A minibinder for a tetratricopeptide repeat protein

The surface covered by this binder was a patch of helices and loops, where small and hydrophobic side chains lay among charged ones and exposed backbone. It belonged to a tetratricopeptide repeat protein from Alphaproteobacteria.

Target sequence: MRSMILATVLALPTVAFAAGGGDDSAPTPTSAEKACMKLGKVLADDGKTCVAPSSGALDDAALYQAARAFAYAGQYPETLAVLAAMNDAQDDRVLTYKGFVHRKQGDLEMGNAYYRQAIAKNPDNFLARSYMGQGFVEAGDLVAAAAQLKEIRARGGAGSWAEVSLTKAIESGTTYSY

Starting binder sequence: NDDLLKEIRKLAKEIYKFFLNNDGPPDIDDPEFKKLLKEYQKVRKEYLKKEKKHGGHGDPDDKFLKKKKE

The two are predicted to dock like this:
């Protein structure tokens, strides 16, 4: 019996701790967060109040997570409004999600321009590489998409959401919905 | 339509297998790889042409625009 396989693999529950934050998974907003998002707003730290992105009530970490949530929900004007409230317009994460919005709205050239800027600022920005690669899939350029996947893997991004989502896009061959 | 999309996915998975087994970039001169890539591009172009005819608008949420009319 291979019961040792079960115990050894499950020793990675610490991954579940990490997967609850940041960039390691698709955003999973709570019911309270979704309620604020329907109003074009962000749930404040009190867990009750919906505040405007420009209110000054949110730090960059909260704004970044809200931008991710809006982006994945397809709320692109709200995504951009949240990004505009962040302190550094040249933050590689800001550039990444500007690229995401342009790509999702059909402007692959502008999307790639933003992704390249994000990657120039941080060559290990796996999400920017993944989203640019997904744009290459949308353009039918599976070779360029695979090149980005290899960069993610070579830079230590194996197992990341960036690597998983780009792999799914390449396997789909045309579009990828999350 | 669904048949073209299924063929695209099949071809994309076949092409992806070339990336799984290579330590470097895929051998773009491999005859099987070139054949798969050519067929993928052909079927993809046909699929996108049909999507245009059946209401593939630039809506930010494309899943609401892909109505089944068949």

The structures and outcomes described here were all computed, and none was measured.

The binder had 70 residues, so every higher residue number here belongs to the target. Its first helix lay across the target's Leu142, Ala146 and the stretch from Ile170 to Thr174, while its second met Glu138 through Val143. Each round made substitutions in the template, meaning the best design so far.

Round 1. With isoleucine 8 changed to valine and alanine 12 to tyrosine, the binder was predicted to bind far less readily. In the first helix, Ile8 had rested on the target's Gly173 and Thr174, and Ala12 on Glu171. The variant had no reliable placement. Valine may have fallen short, or tyrosine may have crowded a close approach.

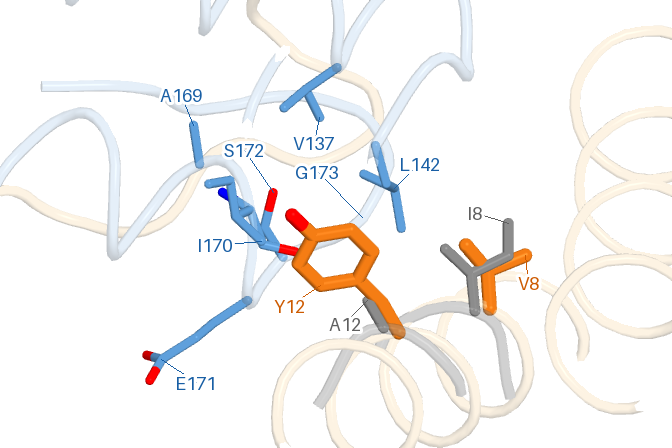
Alanine 12 to tyrosine and isoleucine 8 to valine, overlaid on the earlier pose near Glu171 and Gly173, with old side chains gray, new ones orange and target residues blue. The close-ups each come from a single predicted structure, whose polar contacts are dashed; some don't hold up in repeat predictions, and the text doesn't count them.

Round 2. The form carrying phenylalanine 19 to arginine and asparagine 22 to glutamine was expected to grip far less tightly. Phe19 had leaned from the first helix onto the target's Ala146, while Asn22 had no lasting contact. No convincing complex emerged, perhaps because a charged side chain suited that nonpolar spot poorly.

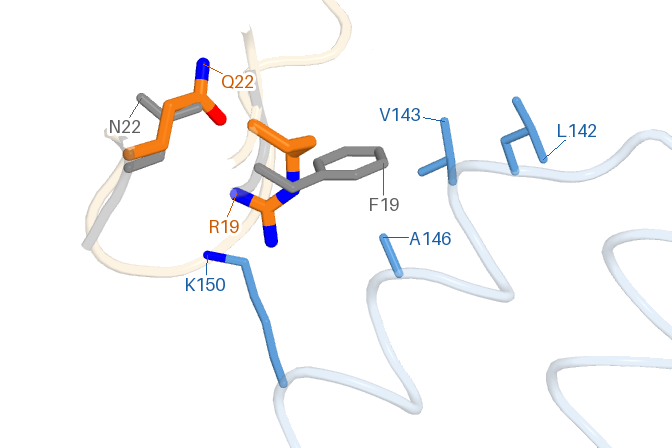
Phenylalanine 19 to arginine and asparagine 22 to glutamine, overlaid on the earlier pose near Val143 and Ala146.

Round 3. After phenylalanine 33 to isoleucine and arginine 44 to leucine, the modelled interaction was greatly weakened. In the second helix, Phe33 had covered the target's Val143, and Arg44 had hydrogen-bonded to the backbone of Glu138 and Ala139. Leucine's side chain could offer no such bonds, a possible reason the binder's position became uncertain.

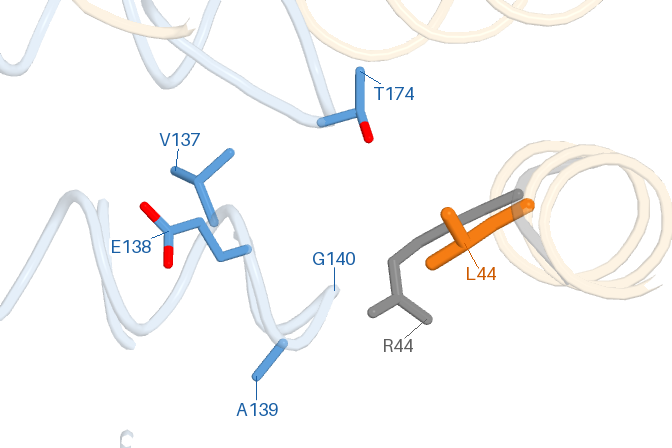
Arginine 44 to leucine, overlaid on the earlier pose near Glu138 and Ala139.

Round 4. The variant with leucine 5 to methionine and arginine 44 to lysine looked, in prediction, like a far worse binder. Leu5 had only grazed the target's Thr174. Lysine kept the charge at position 44, yet no dependable pose remained, hinting that arginine's broad, hydrogen-bonding tip mattered, though methionine may have contributed.

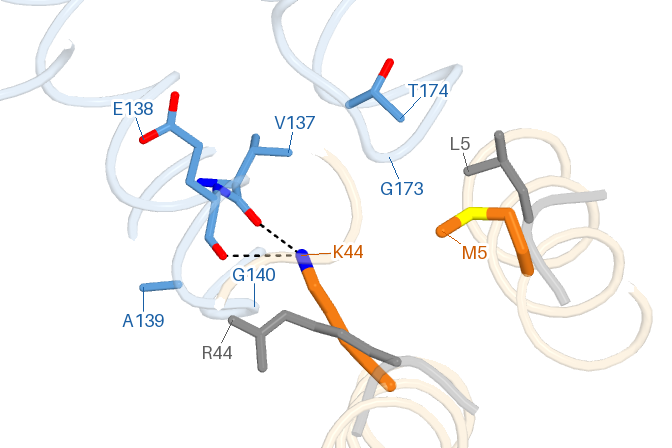
Arginine 44 to lysine and leucine 5 to methionine, with Glu138, Ala139 and Thr174.

Round 5. For aspartate 23 to asparagine with arginine 44 to asparagine, predicted binding went sharply downward. Asp23, in a loop, had made no regular contact, and the variant could not be placed with confidence. Asparagine could donate hydrogen bonds but was probably too short to reach the backbone that Arg44 had held.

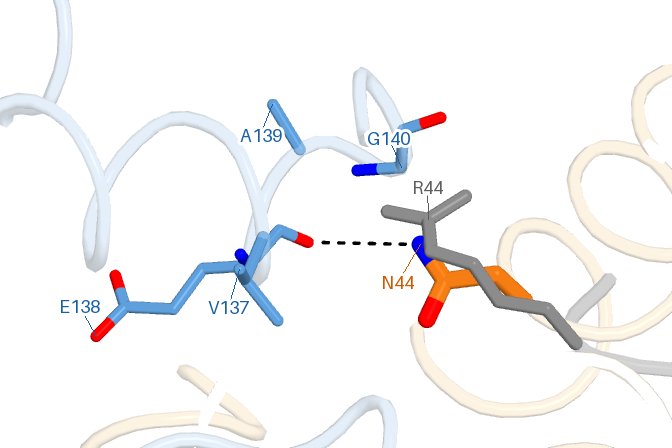
Arginine 44 to asparagine, with Glu138 through Gly140.

Round 6. Given arginine 44 to asparagine and lysine 66 to tyrosine, the binder was predicted to bind less readily. Lys66, in the third helix, had no steady partner. The pose was again unresolved, and the contacts did not explain the milder decline. Suspicion fell on the shared loss of Arg44.

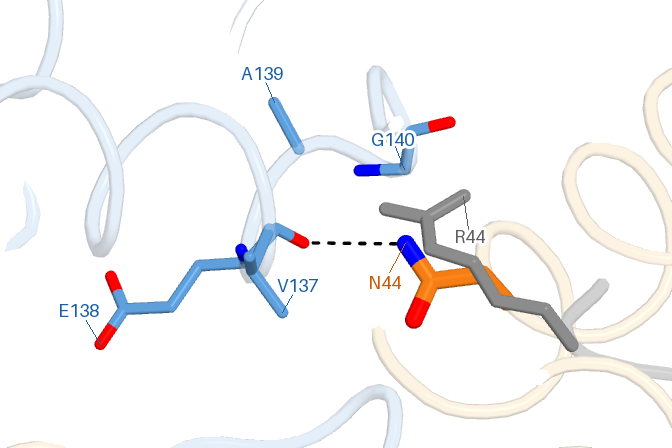
Arginine 44 to asparagine, beside Val137 through Gly140.

Round 7. The form with phenylalanine 33 to tyrosine and tyrosine 40 to aspartate had a far looser computed grip. From the second helix, Tyr40 had lain against the target's Gly140, Leu142 and Gly173, hydrogen-bonding to the Gly173 backbone. No trustworthy pose survived. A short acid probably could not fill that space, and Tyr33 also brought a hydroxyl to nonpolar Val143.

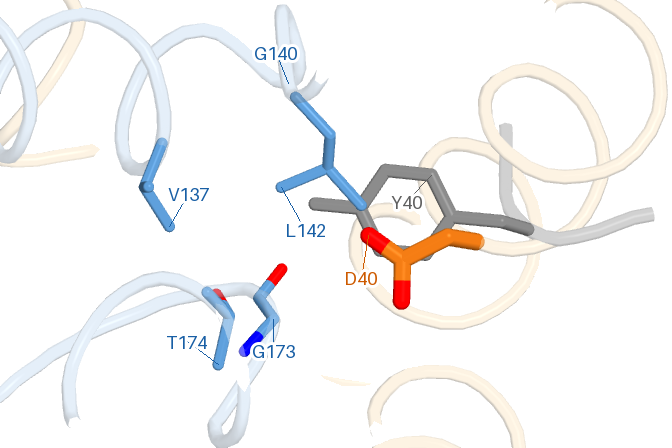
Tyrosine 40 to aspartate, overlaid on the earlier pose near Gly140, Leu142 and Gly173.

Round 8. With alanine 12 to tryptophan and tyrosine 40 to glutamate, the predicted interaction was severely weakened. The variant found no clear seat on the target. The longer acid still lacked Tyr40's ring, and another bulky residue faced Glu171 from position 12, so either could have been responsible.

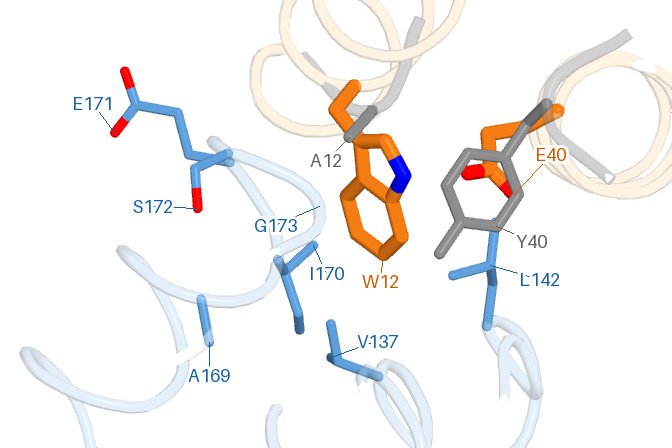
Alanine 12 to tryptophan and tyrosine 40 to glutamate, with Leu142, Glu171 and Gly173.

Round 9. The variant with leucine 5 to isoleucine and isoleucine 8 to leucine was modelled as a worse binder. The pose moved. Position 5 still brushed the target's Thr174, but Leu8 only skimmed Gly173 and Thr174, where isoleucine had sat snugly. These residues are isomers, so shape seemed to matter beyond hydrophobicity.

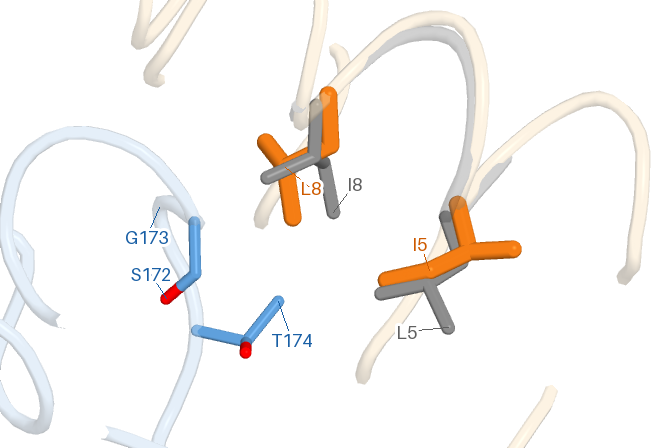
Isoleucine 8 to leucine and leucine 5 to isoleucine, with Gly173 and Thr174.

Round 10. For leucine 20 to glutamate with lysine 66 to alanine, predicted binding went upward. Leu20, in the first helix, had lacked a stable contact. In an adjusted pose, Glu20 formed a salt bridge with the target's Arg153, while position 66 stayed unengaged. The charge pair was the likelier cause, though it was not tested alone. Both substitutions entered the template.

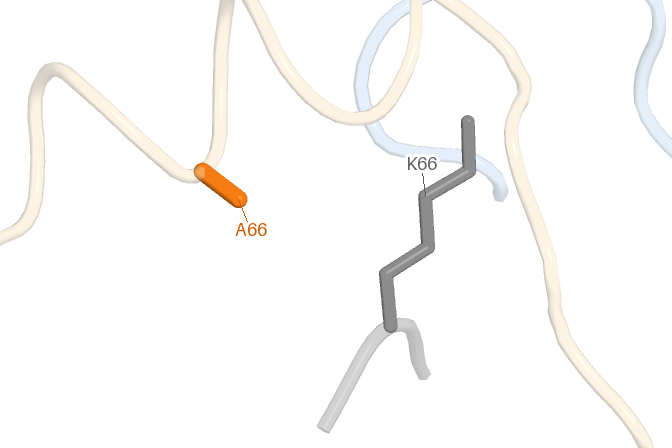
Lysine 66 to alanine, with the old binder overlaid on the new pose and no target residue near enough to draw.

Round 11. Bearing lysine 13 to methionine and proline 25 to phenylalanine, the binder was expected to bind far less readily. Lys13 had lain against the target's Glu171, and Pro25, in a loop, against Val143, Ala146 and Ala147. The placement became unreliable. Methionine removed a positive charge beside an acid, and phenylalanine may have been too bulky.

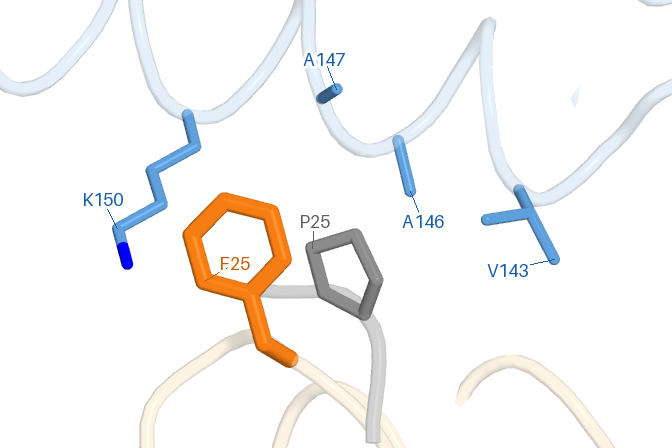
Proline 25 to phenylalanine, overlaid on the earlier pose near Val143, Ala146 and Ala147.

Round 12. The form with glycine 58 to serine and aspartate 59 to tyrosine was predicted to grip much less tightly. These loop positions had offered only Asp59's faint touch on the target's Lys104. Now Ser58 grazed Tyr176, and Tyr59 met Tyr176 and Tyr178. As the binder shifted, Tyr16 and Phe19 gained contacts, but Ile8, Arg9 and Ala12 lost Gly173, Ser172 and Glu171, respectively. Those losses apparently outweighed the gains.

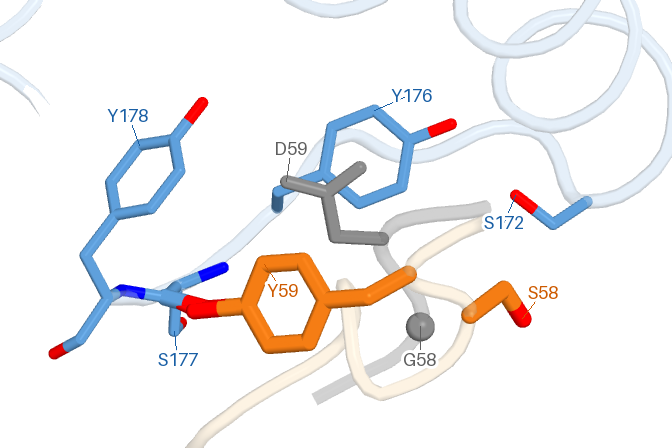
Aspartate 59 to tyrosine and glycine 58 to serine near Tyr176 and Tyr178, with the old binder overlaid on the new pose.

Round 13. After aspartate 61 to phenylalanine and leucine 65 to tyrosine, the computed interaction was roughly preserved. In the third helix, Asp61 had formed a salt bridge with the target's Lys104, and Leu65 had brushed Ala73. In a shifted pose both new rings settled on Ala139, Phe64 reached Leu108, Phe136 and Ala139, and Pro25 left Ala147. Nonpolar packing seemingly offset the lost bridge, and the template stayed unchanged.

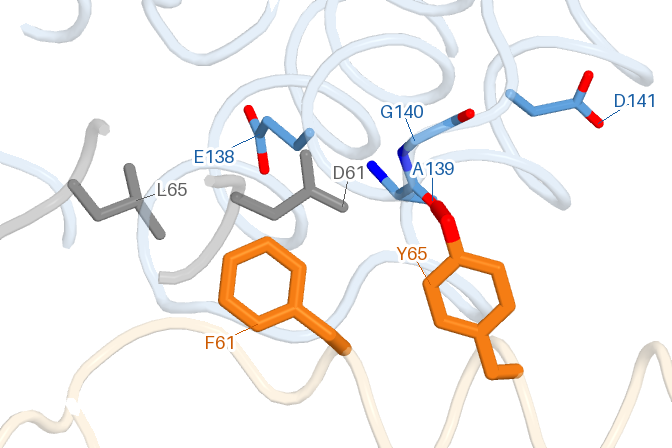
Leucine 65 to tyrosine and aspartate 61 to phenylalanine near Ala139, with the old binder overlaid on the new pose.

Round 14. The variant with phenylalanine 19 to arginine and aspartate 23 to phenylalanine looked far worse in predicted binding. In this template Phe19 had nestled against the target's Leu142, Ala146 and Ile170, while Asp23 just reached Lys150. No credible pose was found, again consistent with a cost for putting charge on that hydrophobic patch.

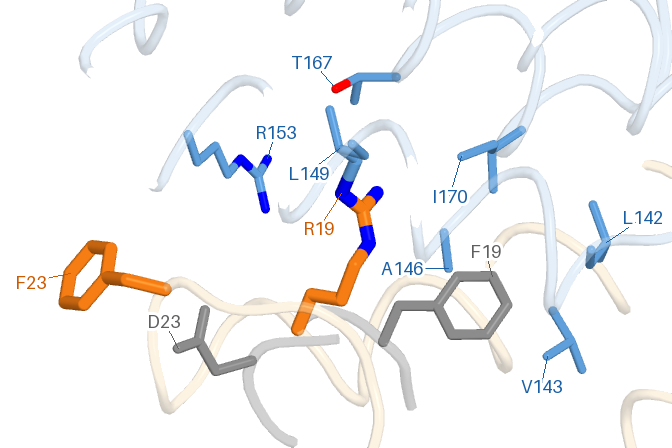
Phenylalanine 19 to arginine and aspartate 23 to phenylalanine, with Leu142, Ala146 and Ile170.

Round 15. For phenylalanine 19 to isoleucine with aspartate 62 to asparagine, predicted binding hardly moved. Ile19 kept the target's Ala146 and exchanged Leu142 and Ile170 for Val143, while position 62, previously unengaged, grazed Lys104. The shifted binder gained a hydrogen bond from the Gly24 backbone to Lys150, but lost some packing, including Ala12 on Glu171. Position 19 apparently tolerated another hydrophobic residue. Neither substitution was kept.

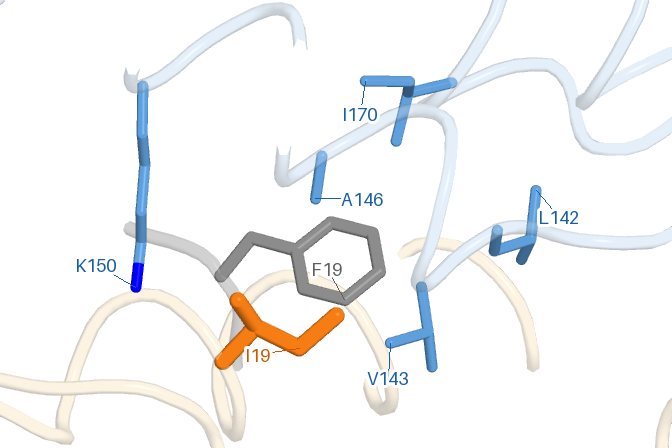
Phenylalanine 19 to isoleucine, with Leu142, Val143 and Ala146.

Round 16. With proline 25 to aspartate and aspartate 62 to asparagine, the binder was predicted to bind more readily. Position 25 traded its nonpolar contacts for a salt bridge with the target's Lys150, while Asn62 had no consistent partner. The pose shifted, with Phe19 leaving Ile170 for Val143 and Phe33 losing Val143. The bridge plausibly drove the gain, although it was never isolated. Both substitutions joined the template.

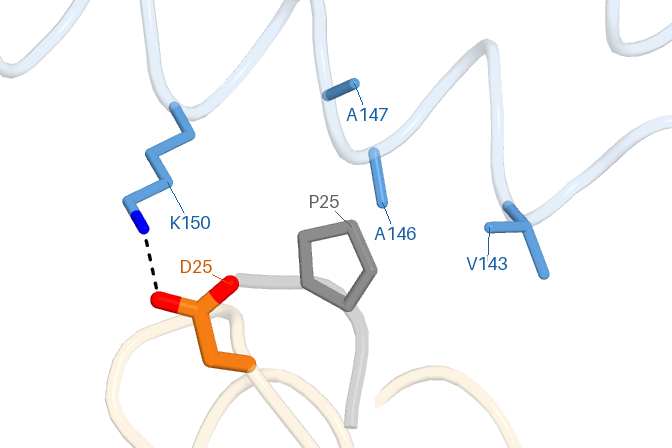
Proline 25 to aspartate, with Ala146, Ala147 and Lys150.

Round 17. The form with asparagine 1 to serine and asparagine 22 to leucine had a far weaker modelled grip. Neither position held the target before or after, yet the binder moved. Glu20 lost its bridge to Arg153, Leu37 left Val143, and Lys13 swapped packing on Glu171 for a backbone hydrogen bond. Those losses may explain the decline, but why the pose moved was unclear.

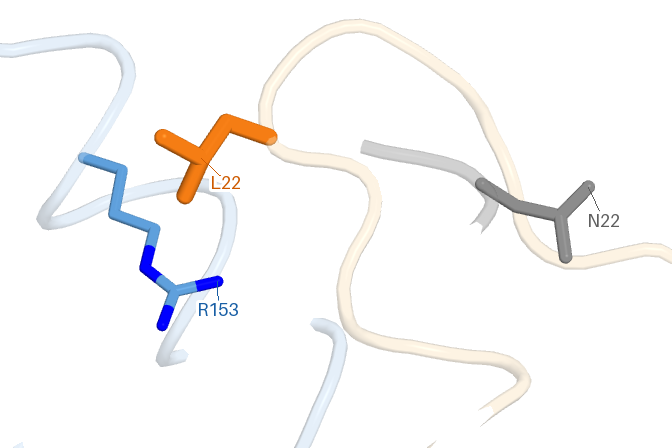
Asparagine 22 to leucine near Arg153, with the old binder overlaid on the new pose.

The best design overall came from round 16. It carried leucine 20 to glutamate, proline 25 to aspartate, aspartate 62 to asparagine and lysine 66 to alanine. It was predicted to bind far better than the starting design, with a confidently modelled interface.

Final binder sequence: NDDLLKEIRKLAKEIYKFFENNDGDPDIDDPEFKKLLKEYQKVRKEYLKKEKKHGGHGDPDNKFLAKKKE

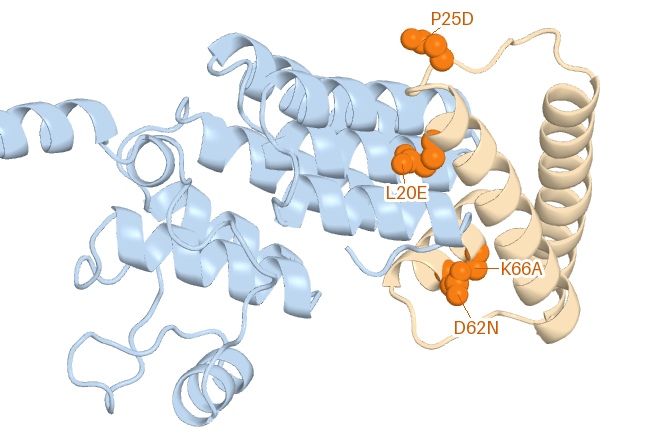
The whole final complex, with the target pale blue, the binder pale orange and side chains that differ from the start as orange spheres.

So what did this target want? The predictions favored a closely fitted core: isoleucine at binder position 8 against the target's Gly173 and Thr174, a small residue at 12 against Glu171, and a hydrophobic one at 19 over Val143 and Ala146. They favored keeping Tyr40 and Arg44, whose side chains hydrogen-bonded to the target's backbone. Tyr16, never varied, lay on Leu149 and Ile170 and hydrogen-bonded to Arg153. Around that core, they favored acids at 20 and 25, facing the target's Arg153 and Lys150, while Asp61's bridge to Lys104 appeared replaceable.

They disfavored large rings at 12 or 25, arginine at 19, acids at 40, replacements for Arg44, and new contacts gained at the first helix's expense. Because substitutions always came in pairs, each of these preferences remained an inference.